User: How does a binder grip a site where a tryptophan lies among arginines and exposed backbone groups, so that it must cover an aromatic ring while satisfying polar neighbours? The target is a DUF4115 domain-containing protein from Pseudoroseomonas, and the design is an 86-residue minibinder.

Target: MILRAIQECWVQIRDPRNNQIVLSRLLRAGESYDVPAIPGLLLTTGRIEALVVEVGGTPSRAFAEQTGVRRDIVLDPERFAAAAPAAGAAR

Starting binder: SLSEEEAEDIMFRTLLKILKAASKGSSKKAYSSSYIISKVRRLKRALGGYLSPDAIEMFEEMVESVGKENGIPESVIEELKAIIRS

Expert: None of these binders has been made or tested, so all structures and binding effects are predictions. The starting design, our first baseline, uses helices 1 and 3. Its Phe12, Met58, Glu61 and Met62 surround the target's Trp10, to which its Ser65 hydrogen-bonds. Binder Glu8, Lys20 and Glu69 form salt bridges with target Arg71, Glu8 and Arg25, respectively.

User: What do the binder substitutions Glu8Gln and Met62Gln do?

Expert: This mutant underperforms the baseline in silico. Binder Glu8 pairs with target Arg71 and Met62 lies against target Trp10, but the mutant has no reliable docked arrangement. Losing the charge or making the ring's cover polar could each be responsible.

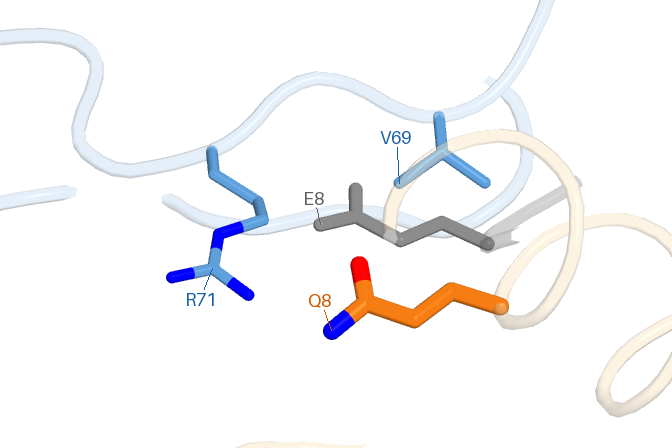
Glu8Gln is shown with the old side chain gray, the new one orange, and target Val69 and Arg71 blue. In every panel, a dashed line is a polar contact in that particular model; the discussion ignores those that don't recur across predictions.

User: What about Glu4Leu with Glu61Phe?

Expert: The pair also underperforms in silico. Glu4, in helix 1, grazes target Arg71, while Glu61, in helix 3, rests on target Trp10. Phenylalanine might seem a natural partner for tryptophan, but no dependable complex emerges to support that idea.

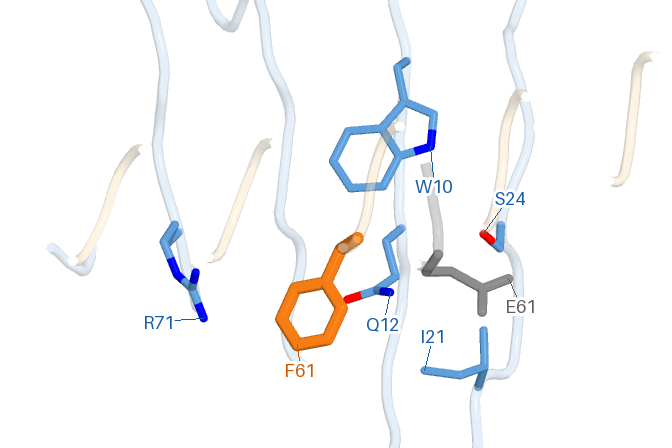
Glu61Phe appears with target Trp10, Gln12 and Ser24.

User: And Asp9Glu with Ser52Thr?

Expert: In silico, they underperform the baseline. Asp9 in helix 1 only brushes target Gly68 and Val69, and Ser52 in a loop brushes target Arg71. Both substitutions are conservative and the mutant's placement is uncertain, so the contacts leave this result unexplained.

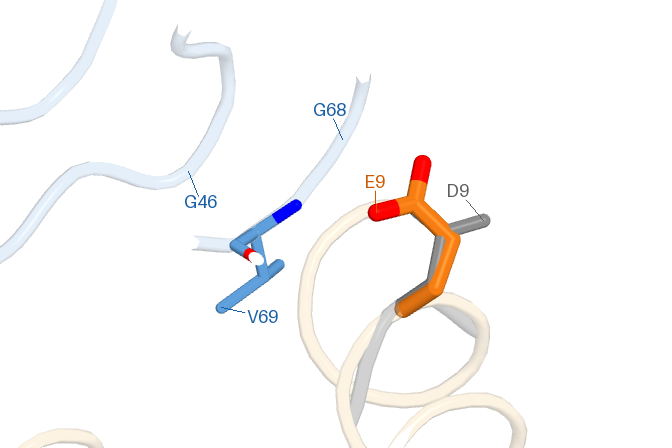
Asp9Glu is overlaid on the baseline's pose beside target Gly46, Gly68 and Val69.

User: How does Glu4Leu fare alongside Ser52Gly?

Expert: It underperforms in silico. Both original residues sit at the fringe of target Arg71, and the mutant cannot be placed with confidence. Lost electrostatic attraction or a more flexible loop might contribute.

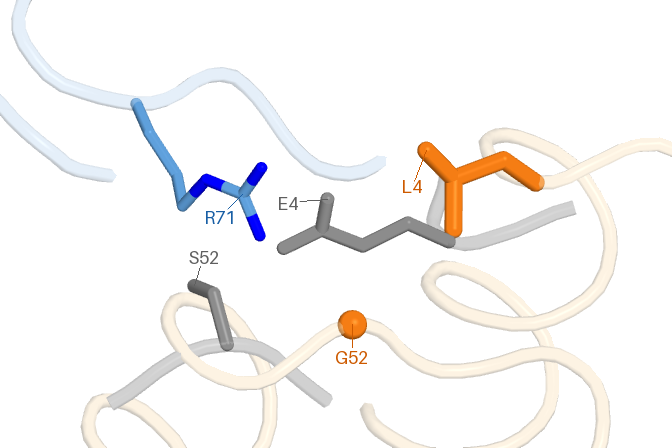
Glu4Leu and Ser52Gly are drawn with target Arg71.

User: What does Glu4Ile do alone?

Expert: This single substitution underperforms in silico, so the starting design remains the baseline. Glu4 hardly touches target Arg71, yet with isoleucine the docking becomes unreliable. Every mutant with a hydrophobic residue here has lost ground, suggesting that an acidic or polar side chain suits this edge.

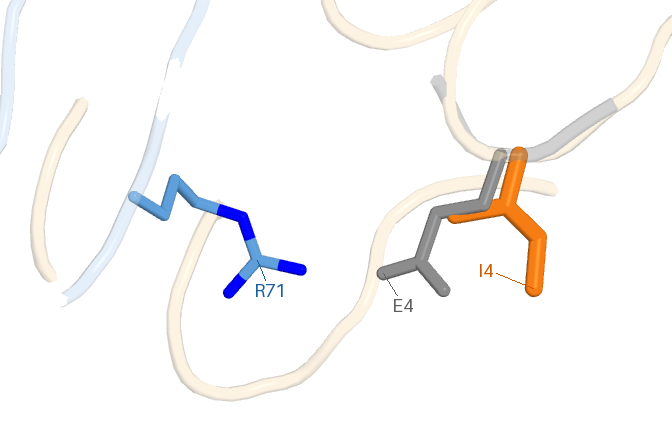
Glu4Ile is superimposed on the baseline's pose near target Arg71.

User: What happens with Lys20Leu and Met58Ser?

Expert: The mutant underperforms in silico. Lys20 forms a salt bridge with the target's Glu8, and Met58 nestles among target Trp10, Thr44, Val69 and Arg71. No trustworthy arrangement replaces these contacts. Leucine has no charge and serine is probably too short to fill methionine's space, so either could matter.

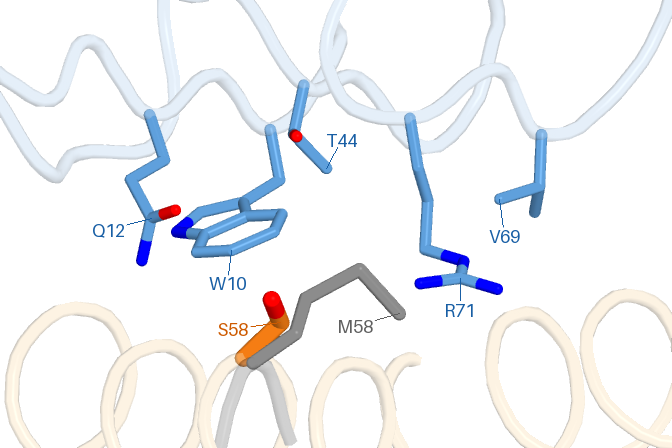
Met58Ser is laid onto the baseline's pose among target Trp10, Thr44, Val69 and Arg71.

User: And Glu8Leu with Glu69Arg?

Expert: They roughly match the baseline in silico and are not kept. Leu8 gives up the salt bridge to target Arg71, only skimming it and Val69. Arg69 loses glutamate's bonds to target Arg25 and the Leu26 backbone, and sits near Arg25's like charge, but finds a salt bridge with target Glu31. That new pairing may offset the losses.

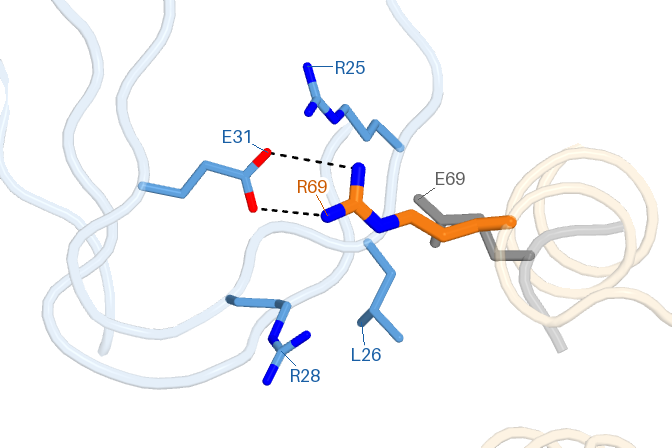
Glu69Arg is shown with target Arg25, Leu26, Arg28 and Glu31.

User: What about Glu5Arg with Asp9Asn?

Expert: This mutant outperforms the baseline in silico and takes its place. The two acids on helix 1 make only glancing contact with the target around Gly68 to Arg70. Now Arg5 hydrogen-bonds to the backbone of target Thr67 and Val69, and Asn9 to that of Val69. Unlike carboxylates, both can donate hydrogen bonds, which plausibly outweighs Arg5's closeness to the positive target Arg70. Their separate contributions are unknown.

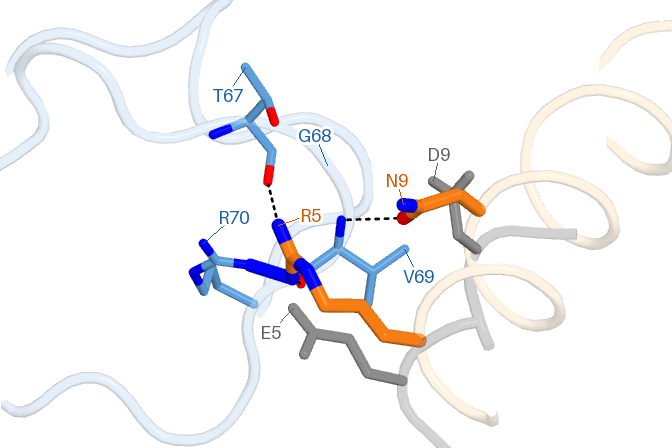
Glu5Arg and Asp9Asn appear beside target Thr67, Gly68, Val69 and Arg70.

User: What does Glu69Asp do?

Expert: Performance in silico is about level, and Glu69 stays. The shorter aspartate barely reaches target Arg25 and Leu26, losing the salt bridge and the backbone hydrogen bond. As the arginine mutant also suggests, those bonds seem dispensable.

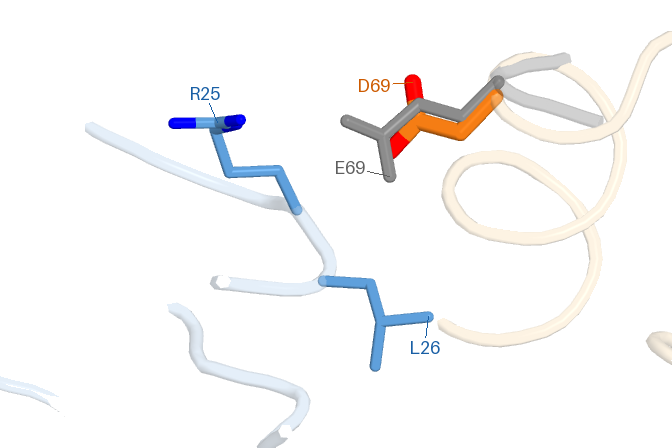
Glu69Asp is drawn with target Arg25 and Leu26.

User: And Asp54Tyr?

Expert: It underperforms in silico by a wide margin. Asp54 in helix 3 only grazes target Arg71, and the mutant has no convincing docked position. A small acid may suit this positive neighbourhood better than a bulky ring, though so faint a contact doesn't explain the size of the drop.

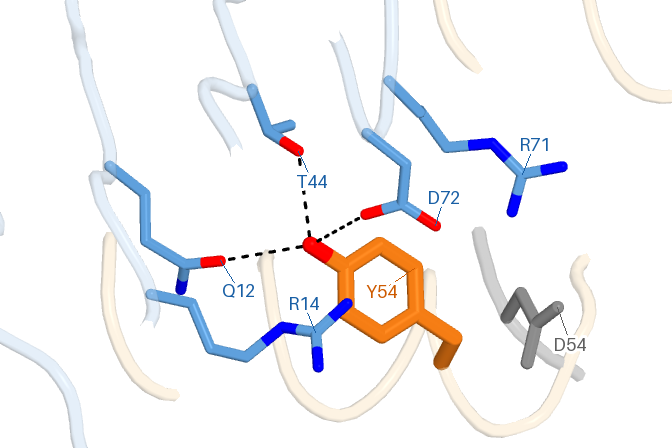
Asp54Tyr is shown with target Arg14, Thr44, Arg71 and Asp72.

User: How does Glu61Asp fare?

Expert: It outperforms the baseline in silico and is carried forward. In the baseline's model, Glu61 now only brushes target Trp10, Gln12 and Ser24. Aspartate hydrogen-bonds to Gln12 and forms a salt bridge with target Arg14. The charge is unchanged, so the shorter chain probably positions the carboxylate better.

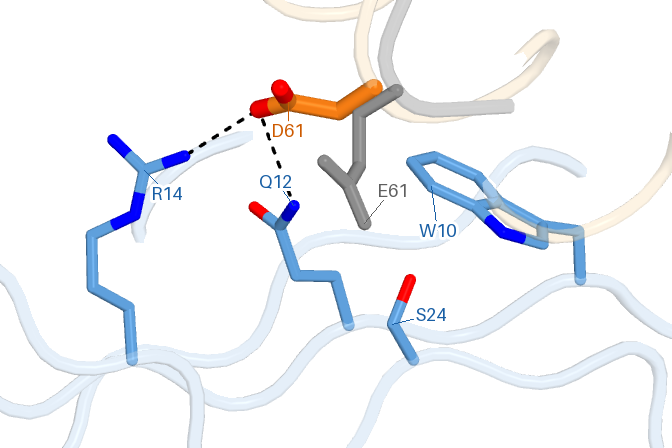
Glu61Asp appears with target Trp10, Gln12, Arg14 and Ser24.

User: What about Asn9Asp with Ser65Phe?

Expert: Together they underperform heavily in silico. Asn9 bonds to the target's Val69 backbone, and Ser65 to target Trp10 and Ser24, whereas the mutant's docking is unresolved. Restoring aspartate removes a donor, while phenylalanine replaces a small hydroxyl with a ring that may crowd the site. Either could account for the loss.

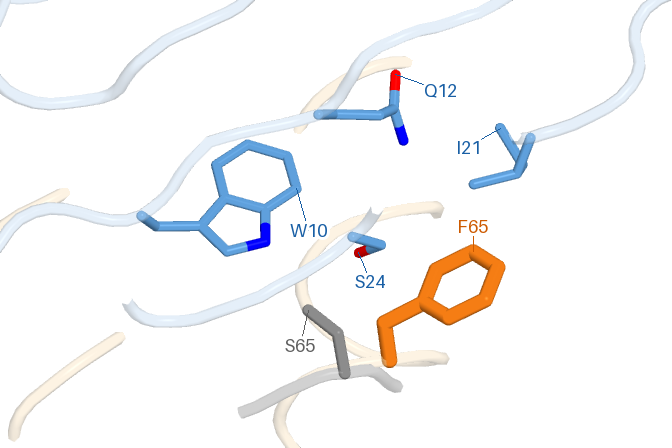
Ser65Phe is drawn with target Trp10, Gln12, Ile21 and Ser24.

User: And Asp61Tyr?

Expert: In silico, it greatly underperforms the baseline. Aspartate engages target Gln12 and Arg14, while tyrosine yields no reliable complex. Along with the earlier phenylalanine mutant, this suggests that position 61 prefers a compact acid to an aromatic ring, despite the nearby tryptophan.

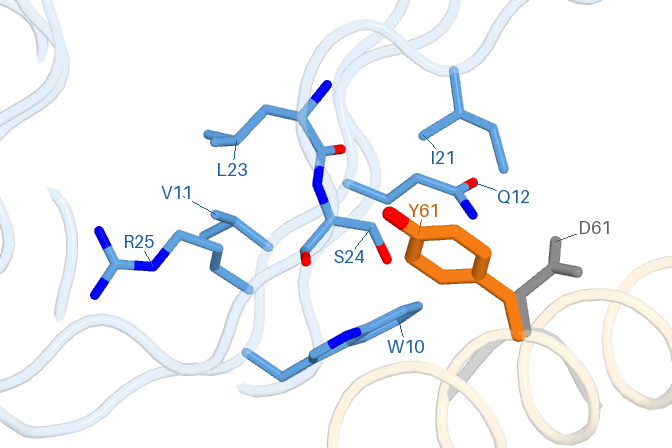
Asp61Tyr is overlaid on the baseline's pose with target Trp10, Gln12 and Ser24.

User: What do Arg5Leu and Asp54Gly do?

Expert: This mutant underperforms severely in silico. Its placement is uncertain, but leucine's side chain cannot reproduce Arg5's hydrogen bonds to the target's Thr67 and Val69 backbone. Glycine removes the acid near target Arg71 and may loosen helix 3. The two effects cannot be separated here.

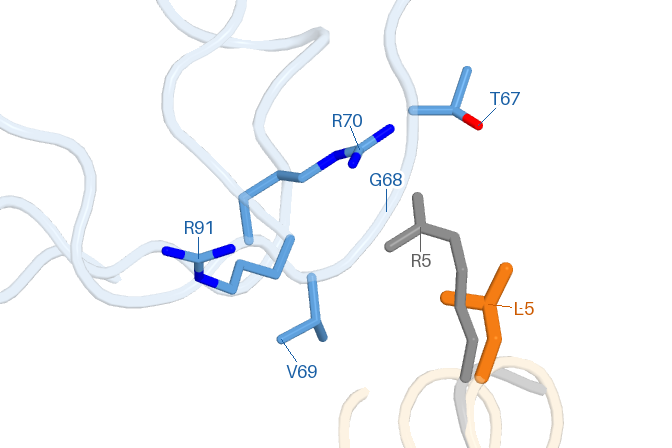
Arg5Leu is laid onto the baseline's pose beside target Thr67, Val69 and Arg70.

User: What about Phe12Tyr with Lys17Ala?

Expert: The pair outperforms the baseline in silico by a large margin and becomes the new one. Phe12 lies against target Trp10, Gly46 and Val69. Tyr12 keeps the first two contacts and adds a hydrogen bond to Trp10's backbone. Elsewhere, binder Glu8 settles against target Val69, and Asp61 against target Trp10. Position 17 has no consistent target contact before or after. The added hydroxyl is thus the likelier explanation, although alanine could help by stabilizing helix 1.

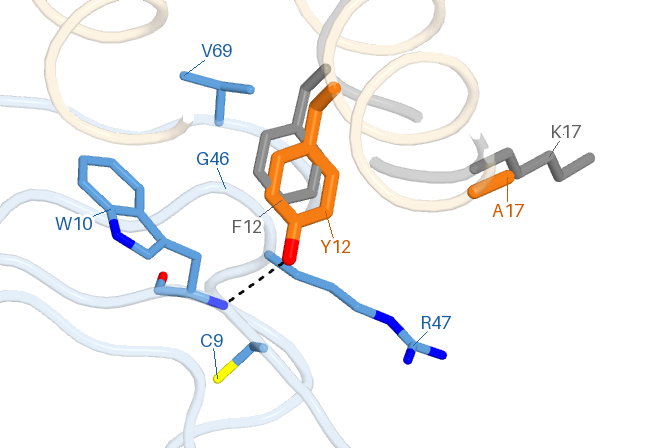
Phe12Tyr and Lys17Ala are shown with target Trp10, Gly46 and Val69.

User: And Arg5Gln with Leu16Val?

Expert: The result is essentially a tie in silico, leaving the baseline unchanged. Gln5 keeps the bond to the target's Val69 backbone, loses the one to Thr67, and hydrogen-bonds to target Arg70 where arginine brought a like charge. Val16 loses leucine's contact with target Leu26 and just grazes target Glu8, while binder Lys20 moves against Leu26. These exchanges may balance out.

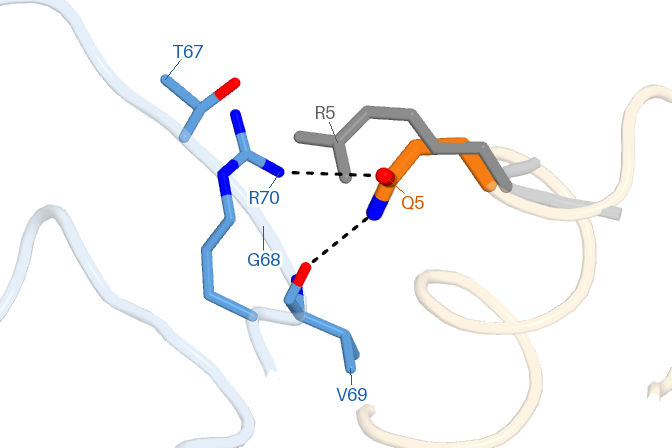
Arg5Gln appears with target Thr67, Gly68, Val69 and Arg70.

User: What does Met62Pro do?

Expert: It underperforms sharply in silico. Proline still touches target Trp10, as methionine does, but binder Val66 loses contact with that ring, and Glu69 loses its packing against target Arg25 and its bond to the Leu26 backbone. New contacts from Tyr12 to target Val69 and Asp61 to target Ser24 apparently don't compensate. Proline lacks the backbone NH a helix relies on, so it probably distorts helix 3.

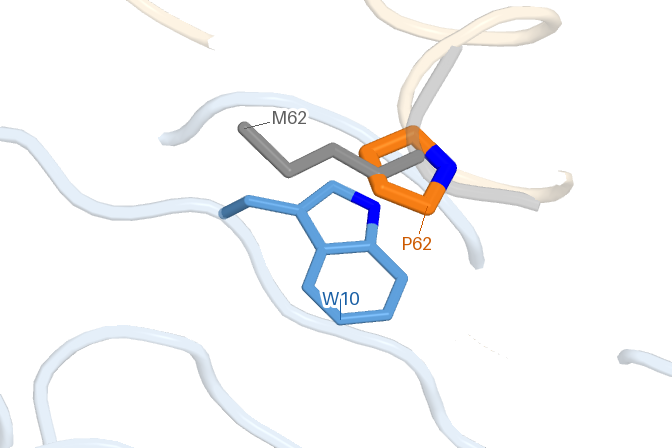
Met62Pro is drawn with target Trp10.

User: Which design comes out best overall?

Expert: The one carrying Glu5Arg, Asp9Asn, Phe12Tyr, Lys17Ala and Glu61Asp. It far outperforms the starting design in silico, and its interface is predicted with confidence.

Final binder: SLSEREAENIMYRTLLAILKAASKGSSKKAYSSSYIISKVRRLKRALGGYLSPDAIEMFEDMVESVGKENGIPESVIEELKAIIRS

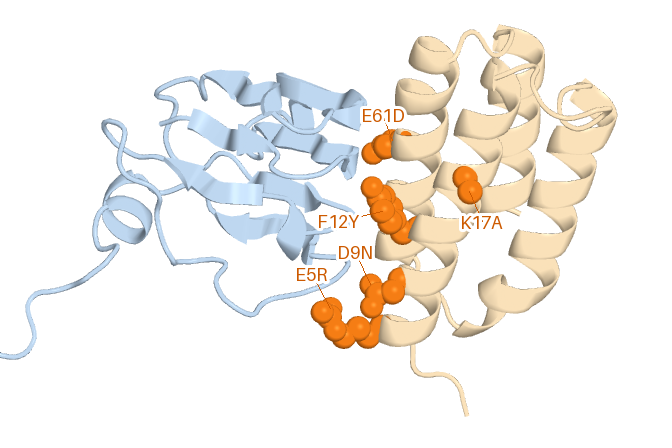
The final complex has the target in pale blue, the binder in pale orange, and side chains that differ from the start as orange spheres.

User: So what does this target want from a binder?

Expert: The predictions favor a hydrophobic cover for target Trp10, built from binder Tyr12, Met58, Met62 and Val66, with well-placed hydrogen bonds around it. Tyrosine at 12 provides both packing and a backbone bond. Serine at 65 bonds to target Trp10 and Ser24. A short acid at 61 reaches target Gln12, though its Arg14 salt bridge does not persist in the final model. Facing the target's Thr67 to Val69 backbone, donors are favored: arginine or perhaps glutamine at 5, and asparagine at 9.

At the rim, binder Glu8, Lys20 and Glu69 supply complementary charges, with position 69 appearing tolerant. The predictions also favor keeping the acids at 4 and 54, despite their faint contacts with target Arg71. They disfavor isoleucine at 4, tyrosine at 54 or 61, and proline at 62. On the weaker evidence of paired substitutions, they also argue against leucine at 5, a small polar residue at 58 and a bulky ring at 65.